Mutating a minibinder against Brefeldin A-inhibited guanine nucleotide-exchange protein 1-like

The starting design is a 72-residue minibinder that lays its fourth strand and second helix against a largely helical portion of its target, Brefeldin A-inhibited guanine nucleotide-exchange protein 1-like. Every structure and binding effect here is computed, not measured.

Target sequence: MVVRCIAQMVNSQARNIRSGWKNIFSVFHLAASDSDKSIVELAFHTTGHVINELYPNHFSIMIDSFQDAVKTLSEFACNSNFPSISMDSISLIKSCADCIHRKPQVCLNLNKYMKLFDL

Starting design: SLFEEAKKEAPKDAKIYISDKVKKIEYEKDGKLYVYIFFGKPKDGDIFLALAFRNLSEEQLEAILDIVKLFE

This is the structural model for those sequences.
Amino acid sequence: MVVRCIAQMVNSQARNIRSGWKNIFSVFHLAASDSDKSIVELAFHTTGHVINELYPNHFSIMIDSFQDAVKTLSEFACNSNFPSISMDSISLIKSCADCIHRKPQVCLNLNKYMKLFDL
Amino acid sequence: SLFEEAKKEAPKDAKIYISDKVKKIEYEKDGKLYVYIFFGKPKDGDIFLALAFRNLSEEQLEAILDIVKLFE
């Protein structure tokens, strides 16, 4: 399963991954709507690990994938099969919002990003 | 704009909140809550964070609304 391979790589090598983060988050975004507990838990814990490890001190590498990460967390929040993960994901989104809010030089163009919300 | 597109999809009785830093749409459908939140100033399309949530409980809505307080 692609989710397990990518999660293993990310959990062991997060600080060594310098590019491809948009694609990594897109895999976890797909996993976030799954009903399989092991897949959802692995993808969520891996997503949280990345945010907690890389956003405080390595955000410059992560900025281009920020929109993808937030979309991924929002999908976890909306998965009704896993209410504990949903609440934890909302807490992580709050941390992401606090992070980007404190970065005055960051300006993101979210118009492309909203087209990915399937509205 | 993203806000105007979301507003068009919302029911007529949706609660709409607009400030200098936050635009929010809330409504209920089939007993579930929906929230769209846009952070940033409206000029020049300067939205730096957009959130969309569907099928929420009251507890989840309260947690999401706490995020808005970071910008108020």

Along the binder's strand, Phe48, Leu49, Leu51 and Phe53 cover a mostly nonpolar surface that includes target Val70, Ile93 and Ile100, while binder Arg54 forms a salt bridge with target Glu75. The helix follows the target from Ser86 to His101. Each design mutates the incumbent, the best binder so far, and its mutations are kept only if it does better.

The first design changes Ala52 to Ser and Glu59 to Asp. Put simply, this binder is predicted to stick less tightly. Serine gives up alanine's packing against target Phe117, and the shorter aspartate hardly reaches target Met87. Either loss could be responsible.

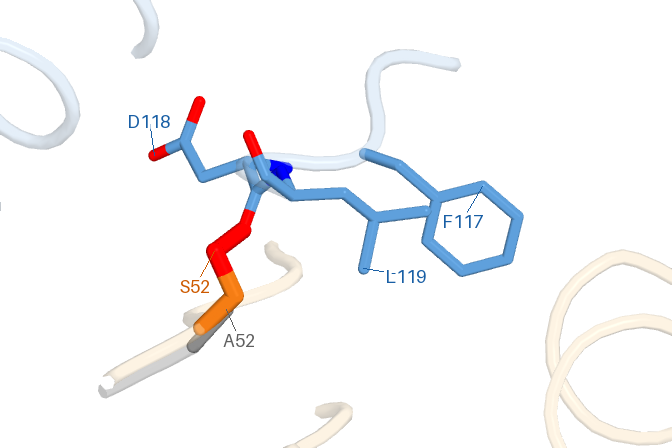
Ala52 to Ser, with the old side chain gray, the new one orange, and target Phe117, Asp118 and Leu119 blue. These views use one predicted model apiece and draw its polar contacts as dashes; the text follows the consensus of the predictions, so the two can differ.

Our calculations indicate that Arg54 to Lys with Glu59 to Ser strongly disfavors complex formation. No reliable pose emerges, so the new contacts are unknown. Lysine keeps the positive charge, but may not reproduce the way arginine's broad tip meets target Glu75. Serine may also be too short for target Met87.

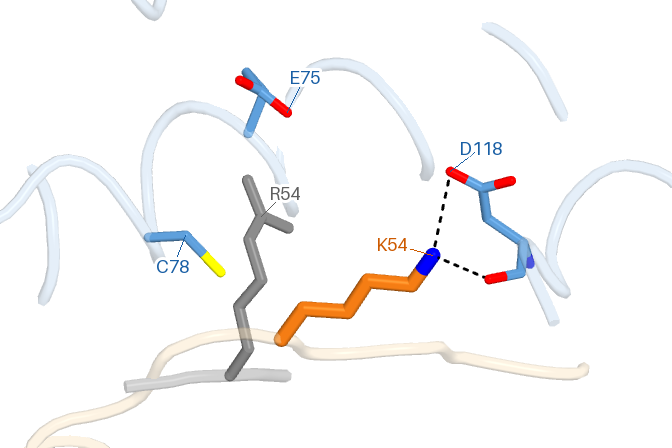
Arg54 to Lys, beside target Glu75, Cys78 and Asp118.

Next come Phe53 to Tyr and Leu70 to Met. Verdict: a predicted loss. Phenylalanine nestles among target Ser74, Ala77, Cys78 and Ile93, whereas tyrosine only grazes that cysteine, and the binder shifts. Methionine retains leucine's contacts, which points suspicion toward tyrosine's added hydroxyl.

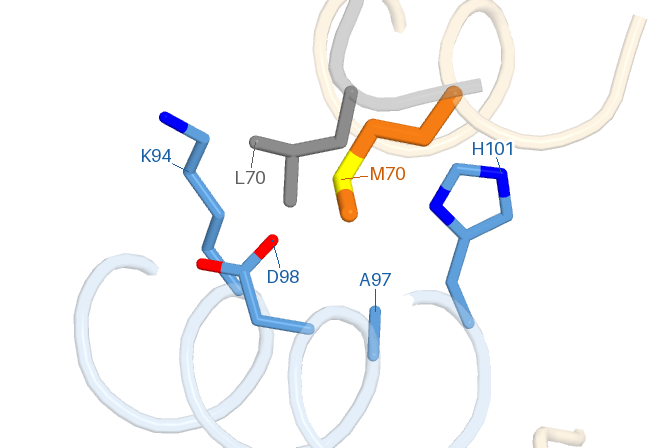
Leu70 to Met, with target Lys94, Ala97, Asp98 and His101.

Here's what Leu51 to Glu and Ala52 to Lys do to this binder: they sharply lower predicted affinity. The original residues rest against target Ile93 and Phe117, respectively, and the mutant cannot be placed with confidence. Burying charges against such nonpolar partners is probably costly.

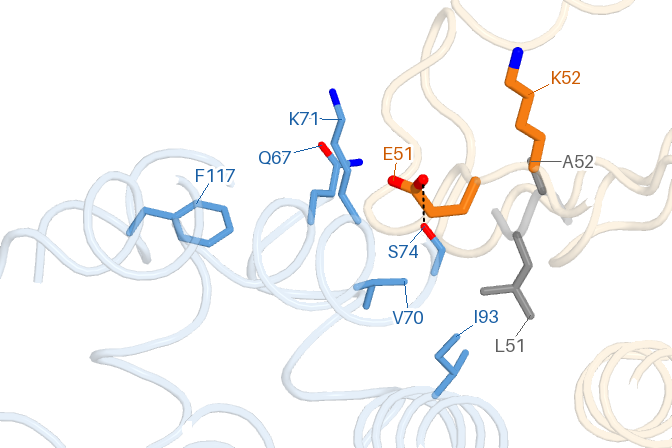
Leu51 to Glu and Ala52 to Lys, near target Val70, Ser74, Ile93 and Phe117.

With Gln60 to Lys and Leu70 to Tyr, the binder is expected to stick about as tightly as before. Lysine keeps a hydrogen bond to target Ser86 and adds one to the backbone of target Ala77. Tyrosine gains a hydrogen bond to target Asp98 but leaves target Ala97. Extra hydrogen bonds need not bring a net benefit, and the incumbent stays.

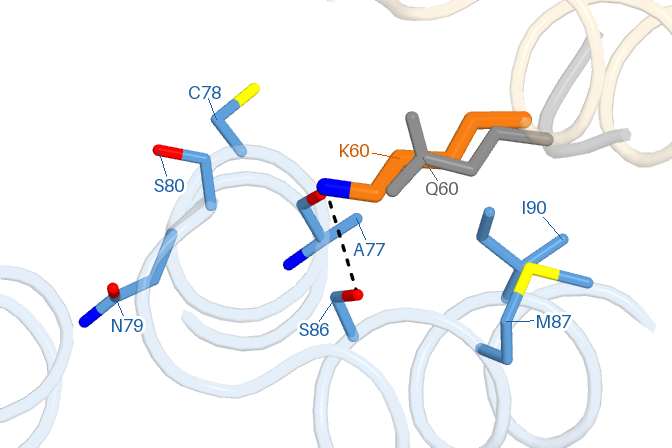
Gln60 to Lys, among target Ala77, Ser86, Met87 and Ile90.

For Ala50 to Tyr with Arg54 to Met, the calculations indicate a much less favorable complex. There is no dependable pose to inspect. Methionine cannot form the salt bridge to target Glu75, and tyrosine may crowd the spot where alanine meets target Met114.

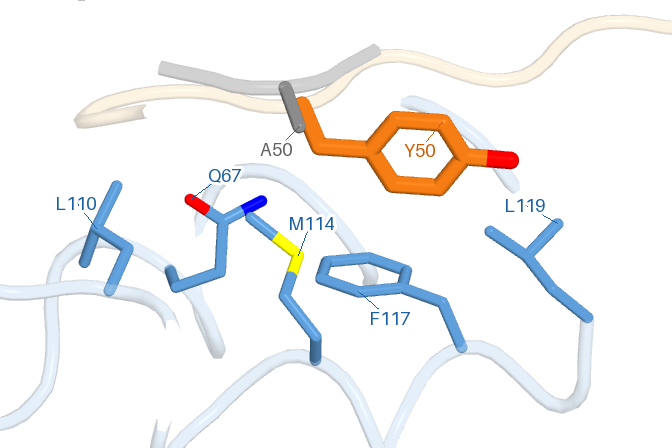
Ala50 to Tyr, with target Gln67, Leu110, Met114 and Phe117.

The next design pairs Glu59 to Val with Ile67 to Val. Verdict: a large predicted loss. Its placement is uncertain, but both side chains shrink, which could loosen the helix from target Met87 at one end and target Ile93 and Lys94 farther along.

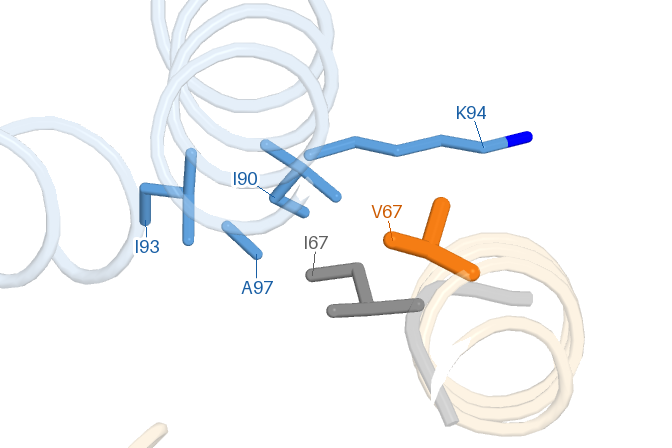
Ile67 to Val, laid onto the earlier design's pose, with target Ile90, Ile93, Lys94 and Ala97.

What do Leu2 to Tyr and Gln60 to Met do? They lower modelled affinity. Tyrosine stays against target Leu110 and Met114 but loses target Asn111. Methionine adds packing with target Ala77 while giving up glutamine's hydrogen bond to target Ser86, possibly a poor exchange.

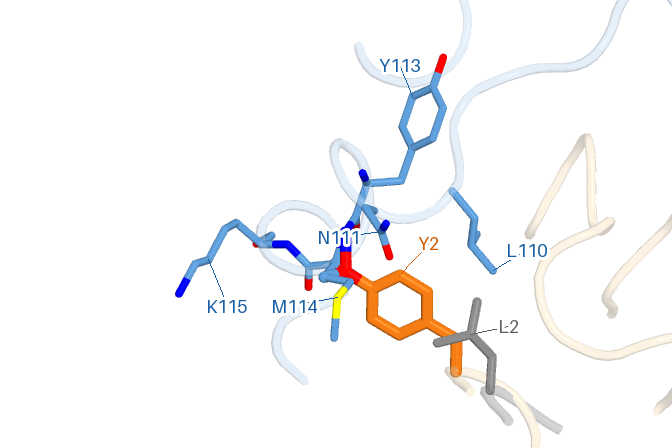
Leu2 to Tyr, beside target Leu110, Asn111 and Met114.

Put simply, Phe38 to Ile with Arg54 to Glu is predicted to make the binder stick far less tightly. No convincing pose is found. Glutamate would put a negative charge near target Glu75, inviting repulsion, and isoleucine may not reach target Met114 as the aromatic ring does.

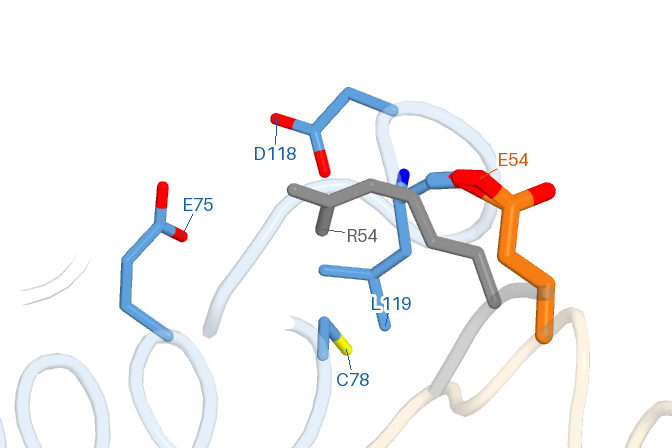
Arg54 to Glu, with target Glu75, Cys78, Asp118 and Leu119.

Our calculations indicate that Lys21 to Arg with Leu70 to Ile favors complex formation. Isoleucine keeps leucine's contacts with target Lys94, Ala97 and Asp98 and adds target His101. Arginine brushes the same histidine, whereas lysine has no lasting contact. Elsewhere, binder Lys41 gains a hydrogen bond to the backbone of target Pro104. Isoleucine's branching may suit this surface, though the two effects cannot be separated. This design becomes the incumbent, carrying both mutations forward.

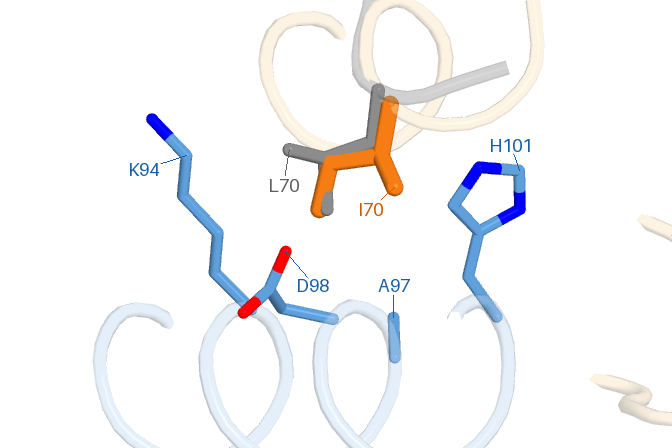
Leu70 to Ile, with target Lys94, Ala97, Asp98 and His101.

Now take Lys41 to Asn and Ala52 to Asn. Verdict: a computed loss. The bond to target Pro104 disappears, and binder Asn52 only skims target Ser74 and Cys78 instead of resting on target Phe117. The binder also moves. As with serine earlier, a polar side chain may fit position 52 poorly.

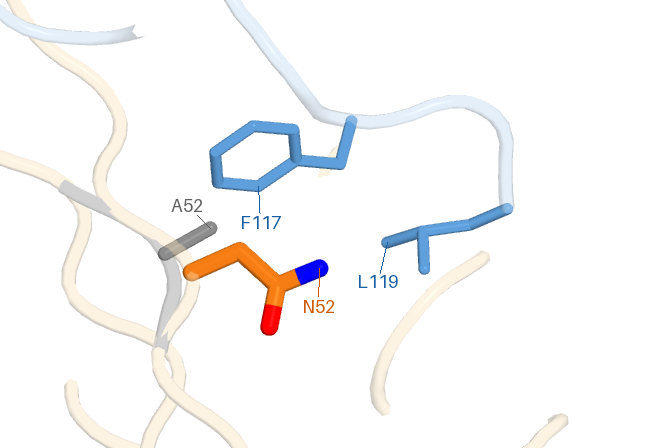
Ala52 to Asn, beside target Phe117 and Leu119.

Here's what Phe53 to Leu and Arg54 to Glu do: they reduce expected affinity. In a shifted pose, leucine holds target Ser74 and Cys78 but misses target Ala77 and Ile93, suggesting it is too small to replace the ring. The salt bridge to target Glu75 is also gone.

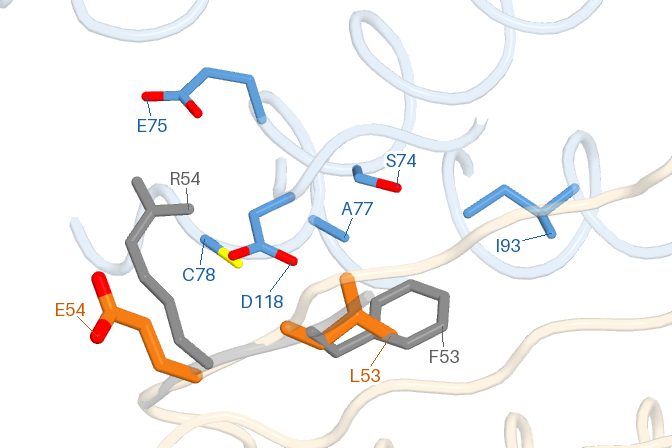
Phe53 to Leu and Arg54 to Glu, with target Ser74, Glu75, Ala77, Cys78 and Ile93.

Changing Phe48 to Met and Arg54 to Ile loosens the binder's predicted grip. Methionine makes only glancing contact with target Ile100, where phenylalanine sits closely. Isoleucine finds target Leu119 but cannot pair with target Glu75, and binder Ala50 loses its backbone hydrogen bond to target Gln67.

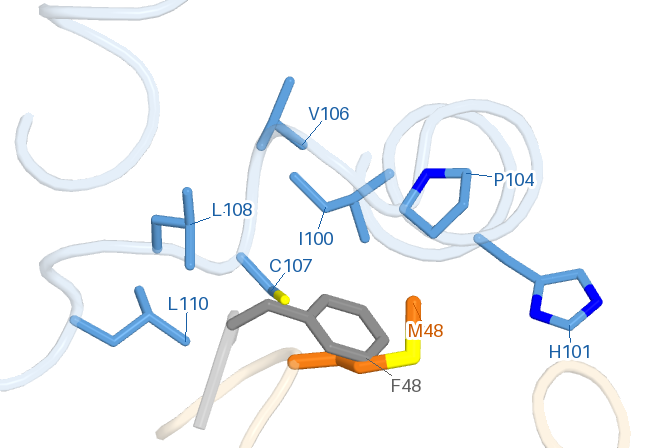
Phe48 to Met, near target Ile100, His101, Leu108 and Leu110.

By our calculations, Glu5 to Ser with Leu51 to Val strongly disfavors the complex. Serine loses glutamate's contact with target Met114. Valine still meets target Ile93 and adds target Val70, but the binder repositions, and its Leu2 and Arg54 both lose packing. A local gain in contact can accompany losses elsewhere.

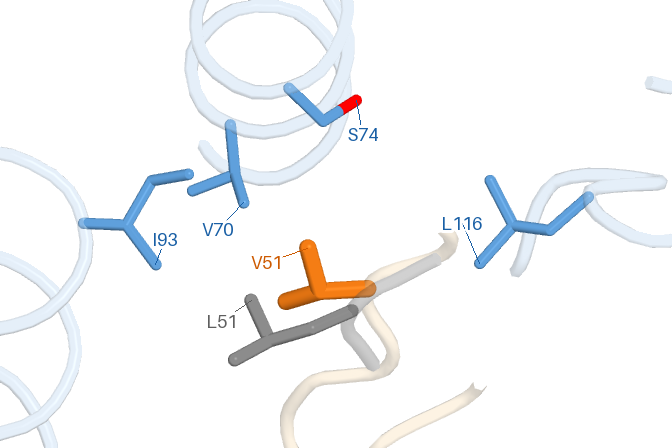
Leu51 to Val, with target Val70, Ser74, Ile93 and Leu116.

Another design combines Asp46 to Met and Leu51 to Phe. Verdict: a large predicted loss. Binder position 46 makes little contact before or after. Phenylalanine reaches target Val70 and Ile93, but the pose changes, separating binder Phe48 from target Ile100 and binder Leu49 from target Val70. Together with the valine result, this suggests that shape matters at position 51 as well as hydrophobicity.

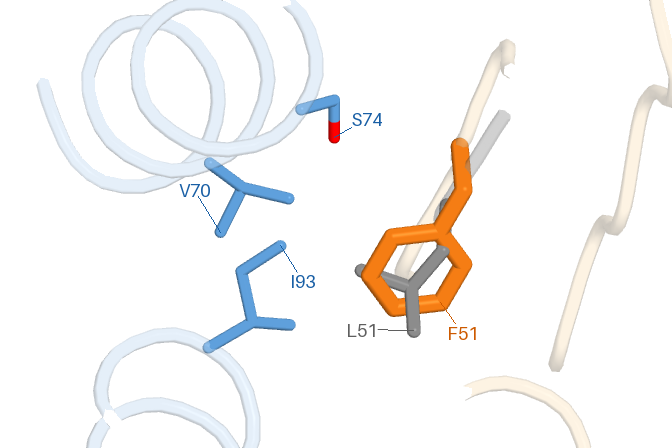
Leu51 to Phe, with target Val70, Ser74 and Ile93.

Here's what Lys41 to Asn and Ala50 to Val do to this binder: they raise predicted affinity. Valine preserves the backbone hydrogen bond to target Gln67 and leans on target Leu110, where the incumbent's alanine meets target Phe117. Asparagine drops the bond to target Pro104, but the backbones of binder Gly45 and Ile47 gain hydrogen bonds to target Asn111 and Leu110, respectively. A better-seated loop may explain the result, though neither mutation is tested alone. Both are kept in the new incumbent.

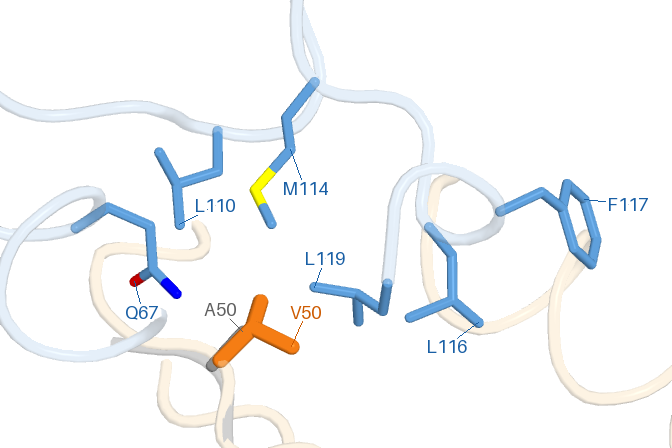
Ala50 to Val, among target Gln67, Leu110, Met114 and Phe117.

Put simply, Arg54 to Asp with Ile67 to Gly is expected to make the binder stick much less tightly. No trustworthy pose results. Aspartate may repel target Glu75, while glycine removes the side chain lying against target Ile93 and Lys94 and tends to destabilize helices.

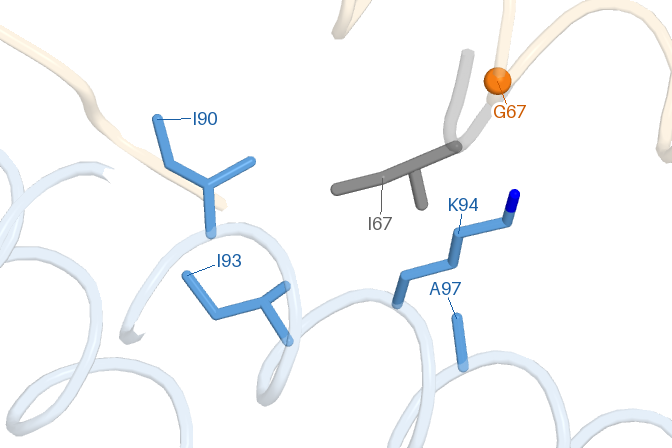
Ile67 to Gly, laid onto the earlier design's pose, with target Ile90, Ile93, Lys94 and Ala97.

The calculations indicate that Arg54 to Val with Phe71 to Tyr greatly disfavors complex formation. Tyrosine retains the ring's contacts with target Ala97 and His101 and adds hydrogen bonding to target Asp98. That apparently cannot offset losing both the salt bridge to target Glu75 and the loop's bonds to target Leu110 and Asn111.

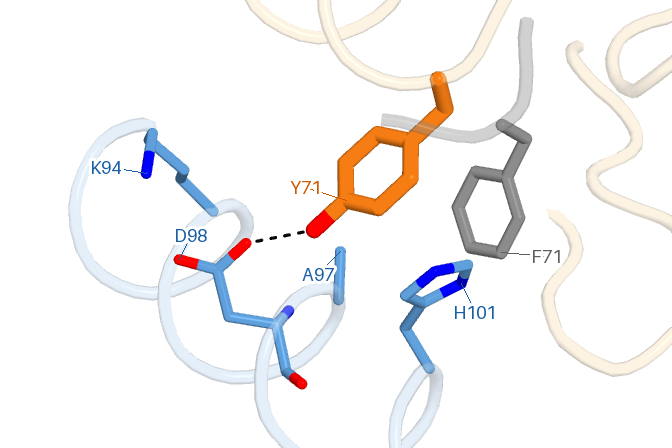
Phe71 to Tyr, with target Lys94, Ala97, Asp98 and His101.

Consider Glu5 to Tyr and Phe48 to Trp. Verdict: a large computed loss. Neither residue at binder position 5 makes a persistent contact here. Tryptophan keeps target Ile100 but trades target Leu108 for Cys107, and the loop loses its bonds to target Leu110 and Asn111. The larger ring may be displacing that loop.

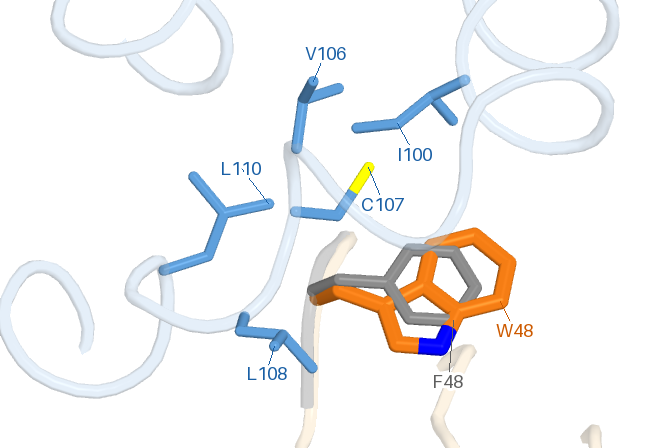
Phe48 to Trp, near target Ile100, Cys107, Leu108 and Leu110.

The best design overall carries Lys21 to Arg, Lys41 to Asn, Ala50 to Val and Leu70 to Ile. It is predicted to bind far better than the starting design, and its interface is modelled with confidence.

Final design: SLFEEAKKEAPKDAKIYISDRVKKIEYEKDGKLYVYIFFGNPKDGDIFLVLAFRNLSEEQLEAILDIVKIFE

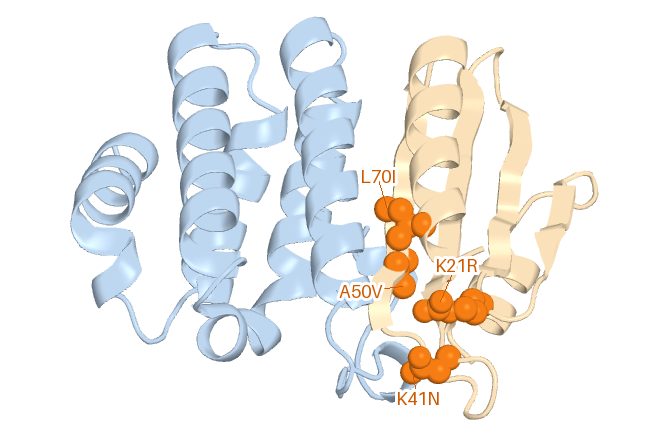
The whole final complex, with the target pale blue, the binder pale orange and the side chains that differ from the start as orange spheres.

Because the mutations come in pairs, what this target wants at any one position is an inference. The predictions favor a closely fitted nonpolar binder strand: Phe48 against target Ile100, Leu49 against target Phe66 and Val70, a compact Val50 against target Leu110, and Leu51 and Phe53 against target Ile93. They also favor a small alanine at binder position 52 and arginine at 54, facing target Glu75. Every design that replaces this arginine fares worse, even the one with lysine.

On the binder's helix, the predictions favor isoleucine at 67 and 70, an aromatic ring at 71, and a side chain at 60 that can hydrogen bond to target Ser86. They argue against polar or charged residues at binder positions 51 and 52, against resizing Phe48, Leu51 or Phe53, and against shrinking Ile67. They also favor leaving the binder's loop from Gly45 to Ile47 undisturbed, with its backbone bonded to target Leu110 and Asn111.